Shaping a minibinder against an alphaproteobacterial copper-binding protein

A phenylalanine in a loop marks this site, accompanied by a leucine, an alanine and two histidines on other loops. The target is a copper-binding protein from Alphaproteobacteria, possibly one domain of it, and the binder has 90 residues. All structures and binding changes here come from computation, not measurement.

Target sequence: MRKLTPLSRRRFGQGLGASLALAGLPCPARAHDGPHEVEVRISGFTFQPDRVTIRTGDTVVWINTDLAPHTATARDGGWETGAIETGEQARLVFETPGDFDYFCAFHPHMTGSVSVRPKQSG

Starting binder: GKKSGSGSDEEYEKKLKKLKKRIKRILKRYMKDDFDKDDFEEIYDKVFDQFKGNPDVPDKDLKETILILIKQKRKKKRRRKKRKKKKKKR

Co-folded model of the target and the binder:
Amino acid sequence: MRKLTPLSRRRFGQGLGASLALAGLPCPARAHDGPHEVEVRISGFTFQPDRVTIRTGDTVVWINTDLAPHTATARDGGWETGAIETGEQARLVFETPGDFDYFCAFHPHMTGSVSVRPKQSG
Amino acid sequence: GKKSGSGSDEEYEKKLKKLKKRIKRILKRYMKDDFDKDDFEEIYDKVFDQFKGNPDVPDKDLKETILILIKQKRKKKRRRKKRKKKKKKR
């Protein structure tokens, strides 16, 4: 009979950070955490917030909570979401720095802006 | 307790009464003979929800929202009539 119910418990399963710490390594430059998403809610025929500031590579997400359809259409004609139906959303990735005023093509009084800043590449 | 903030609440309630009258007027214009007090109360509640209780809704936005609700109600009513007719023919 082997009486070895290994009663073990992971008492010292701390493969410890000791070996990690020995690196005395140069401080690693923290890489960019990755692109961010910024939400703009469409409610009551407004963009909320109506001004967003992002970096190149970031995404803006428009979420329509109105019954009416809406768009986000750049005033300069450079981009648009197309129609965003009730309860739906649209996403655009911004790769070019700049300040982009936009409006809803169905409701031109609905205005907003996206300010896109360059990434700080190091 | 002294009360002083009631003027602000009174202003809001006054604006809501005006909003409700605006909604009623639009409904009567576009529903005409189909106007129904129960439909009015239902649509008022939905409009209030859509604008998060904001009584200062621009007329164009208010009208568009109401027209969408009217169209949805009429579409649902037509579909129910069609289904009842199909069942009755059998």
């Amino acid at each position: 009979m082997r009486k070895l119910t290994p009663l073990s418990r992971r008492r010292f399963g701390q493969g410890l950070g000791a070996s990690l710490a020995l690196a005395g390594l140069p401080c690693p430059a923290r890489a960019h955490d990755g692109p961010h998403e910024v939400e703009v809610r469409i409610s009551g025929f407004t963009f909320q917030p109506d001004r967003v500031t992002i970096r190149t590579g970031d995404t803006v997400v428009w979420i329509n909570t109105d019954l009416a359809p809406h768009t986000a259409t750049a005033r300069d004609g450079g981009w648009e979401t197309g129609a965003i139906e009730t309860g739906e959303q649209a996403r655009l990735v911004f790769e070019t720095p700049g300040d982009f005023d936009y409006f809803c093509a169905f409701h031109p009084h609905m205005t907003g802006s996206v300010s896109v800043r360059p990434k700080q590449s190091g | 307790g002294k009360k002083s903030g009631s003027g602000s609440d009174e202003e809001y309630e006054k604006k809501l009464k005006k909003l409700k009258k605006r909604i009623k007027r639009i409904l009567k214009r576009y529903m005409k003979d189909d106007f129904d007090k129960d439909d009015f109360e239902e649509i008022y509640d939905k409009v209030f929800d859509q604008f998060k209780g904001n009584p200062d809704v621009p007329d164009k936005d208010l009208k568009e929202t109401i027209l969408i609700l009217i169209k949805q109600k009429r579409k649902k009513k037509r579909r129910r009539k069609k289904r009842k007719k199909k069942k009755k023919k059998r």

The starting design is the first incumbent, the best so far, and each candidate makes one substitution in the incumbent. Binder helix 2 brings Gln50 and Phe51 to the target, while helix 3 brings Asp61, Glu64, Ile68 and Leu69.

Asp49 to Arg, in binder helix 2, is expected to reduce affinity. Neither side chain keeps a contact with the target, so the contacts leave the cost of this charge reversal unexplained.

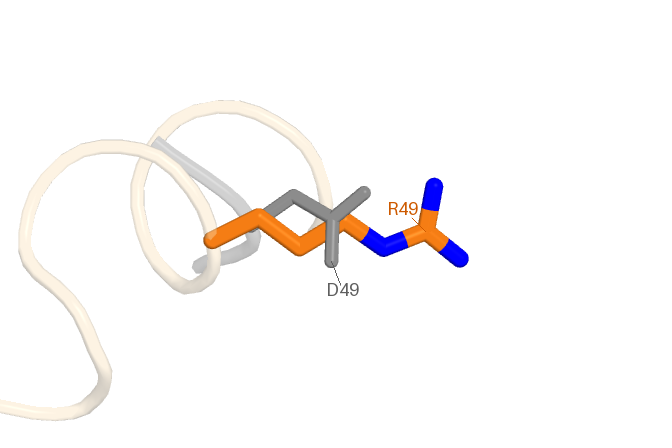
Asp49 to Arg, with the old side chain gray and the new one orange; target residues, blue in close-ups, are too distant to appear. In every panel, a dashed line is a polar contact in that particular model; the description keeps to bonds found in a majority of the models.

With Asp33 to Phe, in a binder loop, predicted affinity holds about level. Neither residue engages the target. Elsewhere, binder Gln50 trades its packing on target Leu67 for a hydrogen bond to the target's Thr65 backbone, and binder Asn54 bonds to the Gly44 backbone and rests against Thr46. The reshuffle brings no net gain, and the incumbent stays.

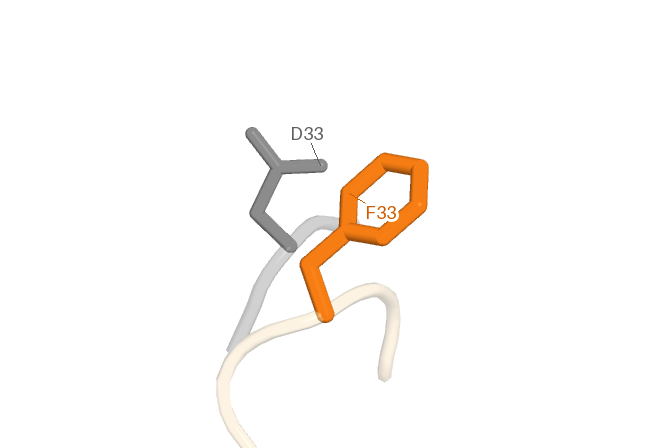
Asp33 to Phe, with no target residue near enough to draw.

Gln50 to Lys makes the modelled interaction much weaker. The glutamine lies against target Asp66 and Leu67 and hydrogen bonds to the Leu67 backbone. Lysine might seem a good partner for Asp66, yet the candidate finds no reliable binding position. The neutral amide probably fits this backbone in a way a longer, charged side chain cannot.

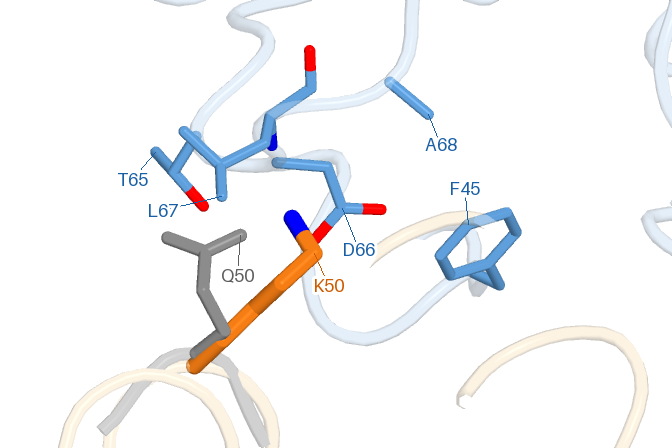
Gln50 to Lys, laid onto the earlier pose, by target Phe45, Thr65, Asp66, Leu67 and Ala68.

Predicted affinity falls with Phe51 to Thr. The binder's ring covers target Gly44 and Phe45, whereas threonine holds no lasting contact. Binder Lys52 now meets Gly44 and binder Asp61 meets His107, but these apparently cannot replace a broad hydrophobic face.

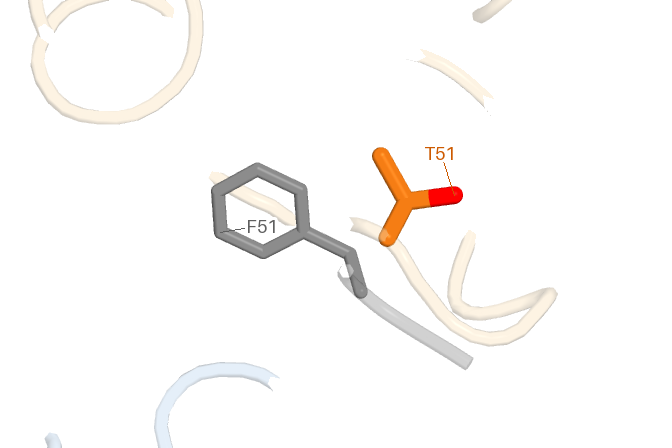
Phe51 to Thr, with the old binder laid onto the new pose and no target residue near enough to draw.

Ile68 to Thr, in binder helix 3, scores far below the incumbent. Isoleucine packs against target Leu67 and Ala68; with threonine, the complex cannot be placed with confidence. The smaller, more polar side chain is likely a poor match for these two aliphatic residues.

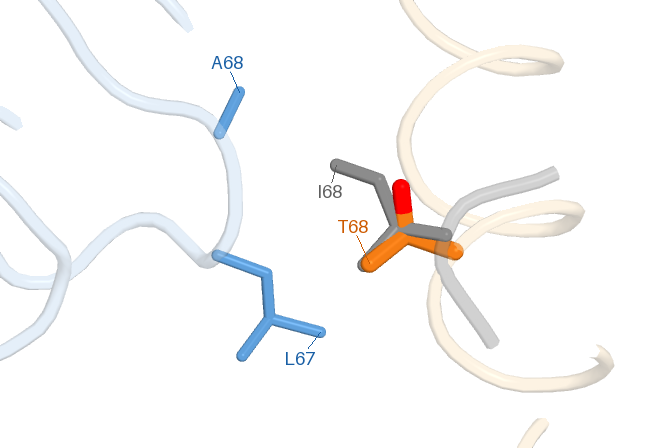
Ile68 to Thr, beside target Leu67 and Ala68.

Ile68 to Val is predicted to diminish binding sharply as well. Valine stays hydrophobic and branched, dropping just one carbon, yet the placement again becomes uncertain. Polarity alone therefore cannot explain both results, and the isoleucine's full reach toward target Leu67 and Ala68 seems to matter.

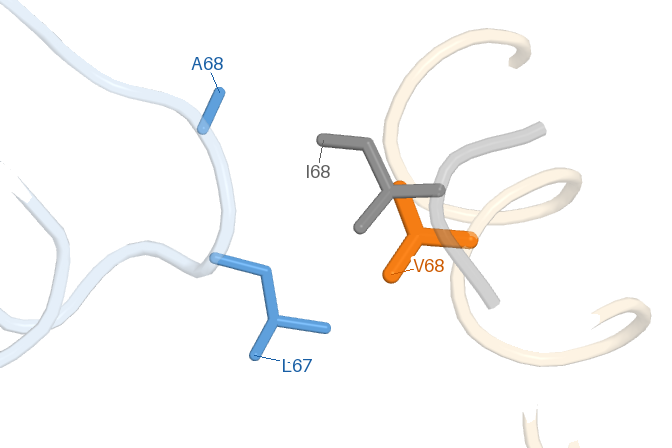
Ile68 to Val, beside target Leu67 and Ala68.

For Phe51 to Ala, predicted affinity falls steeply. A methyl group replaces the side chain that lay on target Gly44 and Phe45, and no dependable pose emerges. Together with the threonine result, this suggests a need for a large flat side chain, which can lie close to the backbone where glycine leaves room.

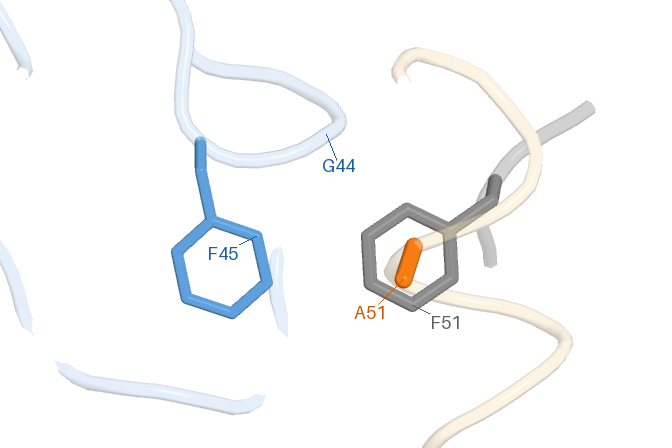
Phe51 to Ala, beside target Gly44 and Phe45.

Binder Thr65 to Val, in helix 3, leaves the modelled interaction about the same. Threonine only grazes target Phe45 and Leu67, while valine, with a methyl in place of the hydroxyl, settles against Phe45. Binder Gln50 gains a hydrogen bond to Asp66 but loses its Leu67 packing, and binder Lys52 bonds to Ser43. These changes bring no overall benefit, so threonine stays.

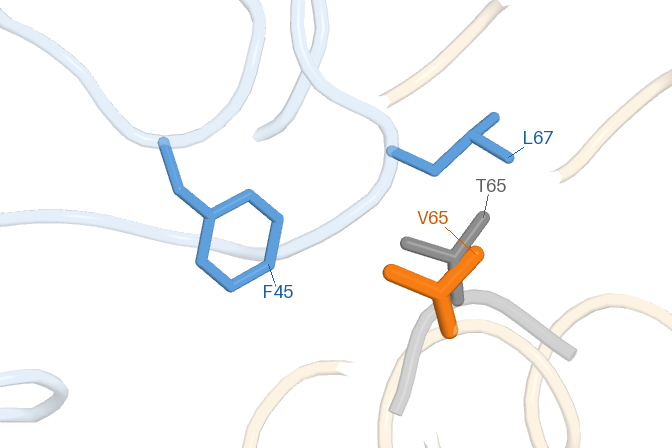
Binder Thr65 to Val, beside target Phe45 and Leu67.

Glu10 to Ala, in binder helix 1, has little effect on predicted affinity. The position has no stable contact with the target before or after, which fits the indifference, and the incumbent is retained.

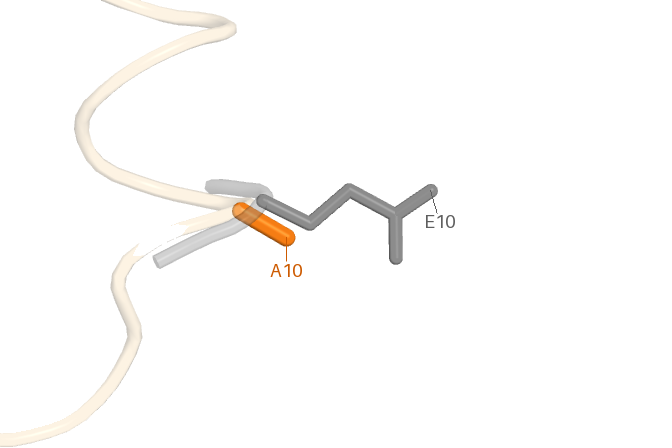
Glu10 to Ala, with no target residue near enough to draw.

Glu64 to Gln is expected to reduce affinity greatly. The binder's glutamate packs against target Ala68 and His107 and hydrogen bonds to that histidine. Glutamine has nearly the same shape, yet yields no trustworthy pose. The carboxylate itself appears important, plausibly as a stronger acceptor for the histidine's NH than an amide.

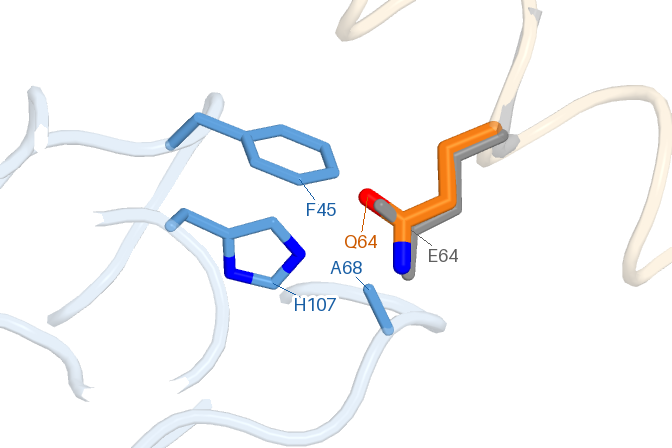
Glu64 to Gln, near target Phe45, Ala68 and His107.

The modelled interaction gets far weaker with Asp61 to Gly. Aspartate sits against target Phe45 and hydrogen bonds to His109; glycine has no side chain for either job, and the binder's position becomes unclear. Glycine may also loosen helix 3, and this candidate cannot separate those effects.

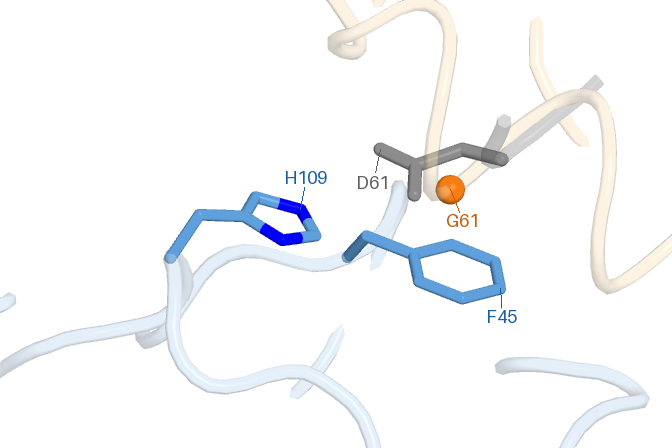
Asp61 to Gly, beside target Phe45 and His109.

Glu64 to Lys scores far below the incumbent. A positive amine replaces the acceptor facing target His107, and no convincing complex forms. Since neutral glutamine also costs heavily, the missing carboxylate may be explanation enough, without invoking repulsion.

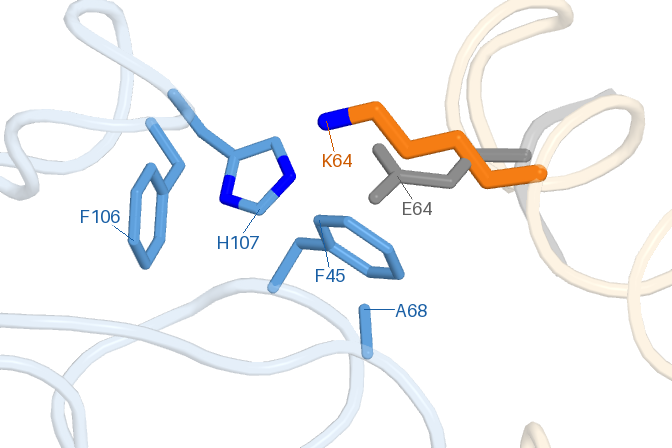
Glu64 to Lys, laid onto the earlier pose, near target Phe45, Ala68, Phe106 and His107.

With Glu64 to Ala, predicted affinity again drops a long way. Alanine suits a helix but cannot hydrogen bond to target His107, and the docking is left unresolved. Amide, amine and methyl all fare badly here, which points to the acid as the feature that counts.

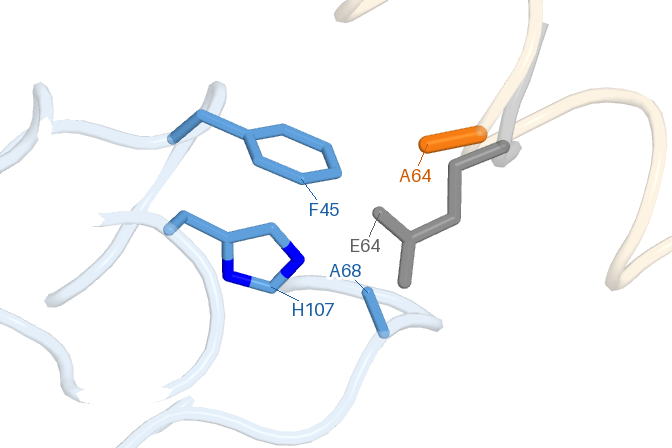
Glu64 to Ala, laid onto the earlier pose, near target Phe45, Ala68 and His107.

Gln50 to Met is predicted to diminish binding severely. Methionine could in principle pack against target Leu67, but it has no amide to offer the backbone, and the model reaches no firm pose. As with lysine, a long side chain seems insufficient without glutamine's hydrogen-bonding geometry.

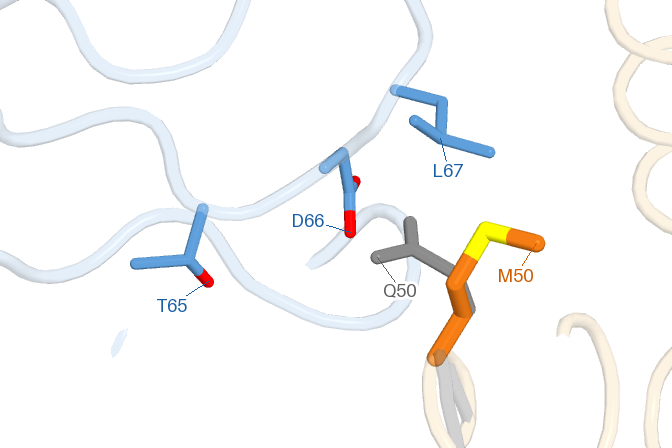
Gln50 to Met, laid onto the earlier pose, beside target Thr65, Asp66 and Leu67.

Pro58 to Leu, in the binder loop before helix 3, is expected to enhance affinity. Proline makes no sustained contact, whereas leucine reaches target His109, probably offering a nonpolar surface to the ring already bonded by binder Asp61. Removing proline may also free the loop. Binder Gln50 gains a hydrogen bond to the target's Thr65 backbone too, though that bond appeared with Asp33 to Phe without a net gain. This candidate becomes the incumbent.

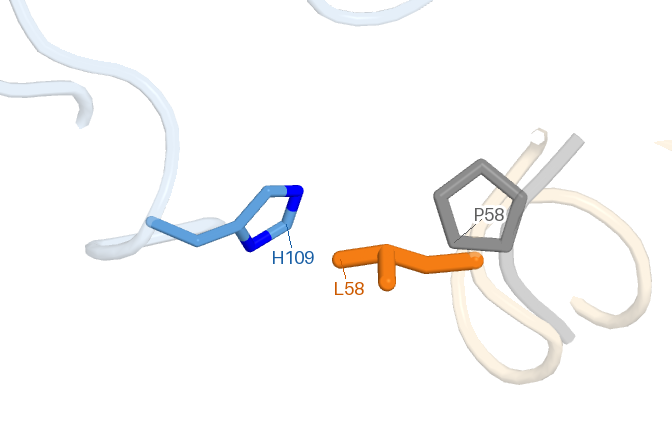
Pro58 to Leu, beside target His109.

Lys52 to Asn, made in the Leu58 incumbent, is predicted to boost binding. The loop lysine merely brushes target Ser43, on a strand, while asparagine hydrogen bonds to it. Lysine makes such a bond in the Thr65 to Val candidate without overall benefit, so the advantage may lie in a shorter, neutral side chain that pays less to hold still. Asn52 is carried forward.

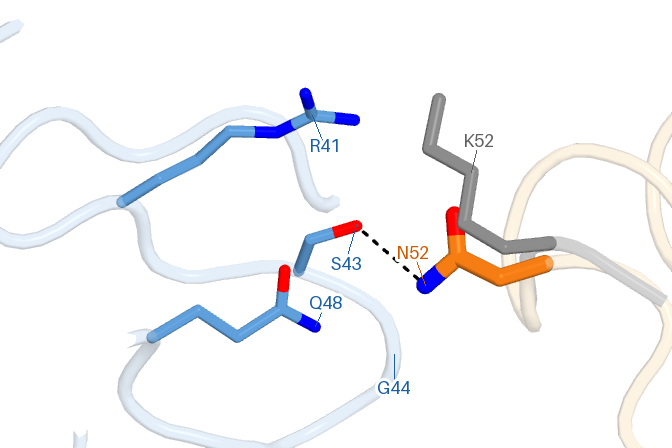
Lys52 to Asn, near target Arg41, Ser43, Gly44 and Gln48.

The best design overall combines Pro58 to Leu and Lys52 to Asn, and its predicted affinity is far above that of the start. Its confidently modelled interface keeps the original contacts, and binder Gln50 also makes a backbone-to-backbone hydrogen bond with target Gly44.

Final binder: GKKSGSGSDEEYEKKLKKLKKRIKRILKRYMKDDFDKDDFEEIYDKVFDQFNGNPDVLDKDLKETILILIKQKRKKKRRRKKRKKKKKKR

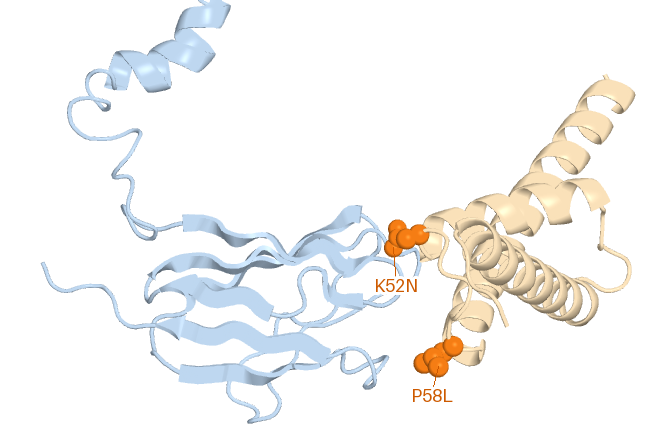
The final complex, target pale blue and binder pale orange, with the changed side chains as orange spheres.

The predictions favor a binder that covers the target's nonpolar loop residues and supplies precise polar partners around them. That means an aromatic ring at binder position 51 over Gly44 and Phe45, and a full isoleucine at 68 against Leu67 and Ala68, supported by the untested Leu69. Each target histidine takes a carboxylate, Glu64 for His107 and Asp61 for His109, while the amide of Gln50 suits the backbone around Leu67. In the binder's loop, leucine at 58 is favored against His109, and asparagine at 52 beside Ser43. The predictions argue against shrinking the hydrophobic anchors, removing either acid, replacing the Gln50 amide or putting arginine at 49, and they show no reward for the changes tried at positions 10, 33 and 65.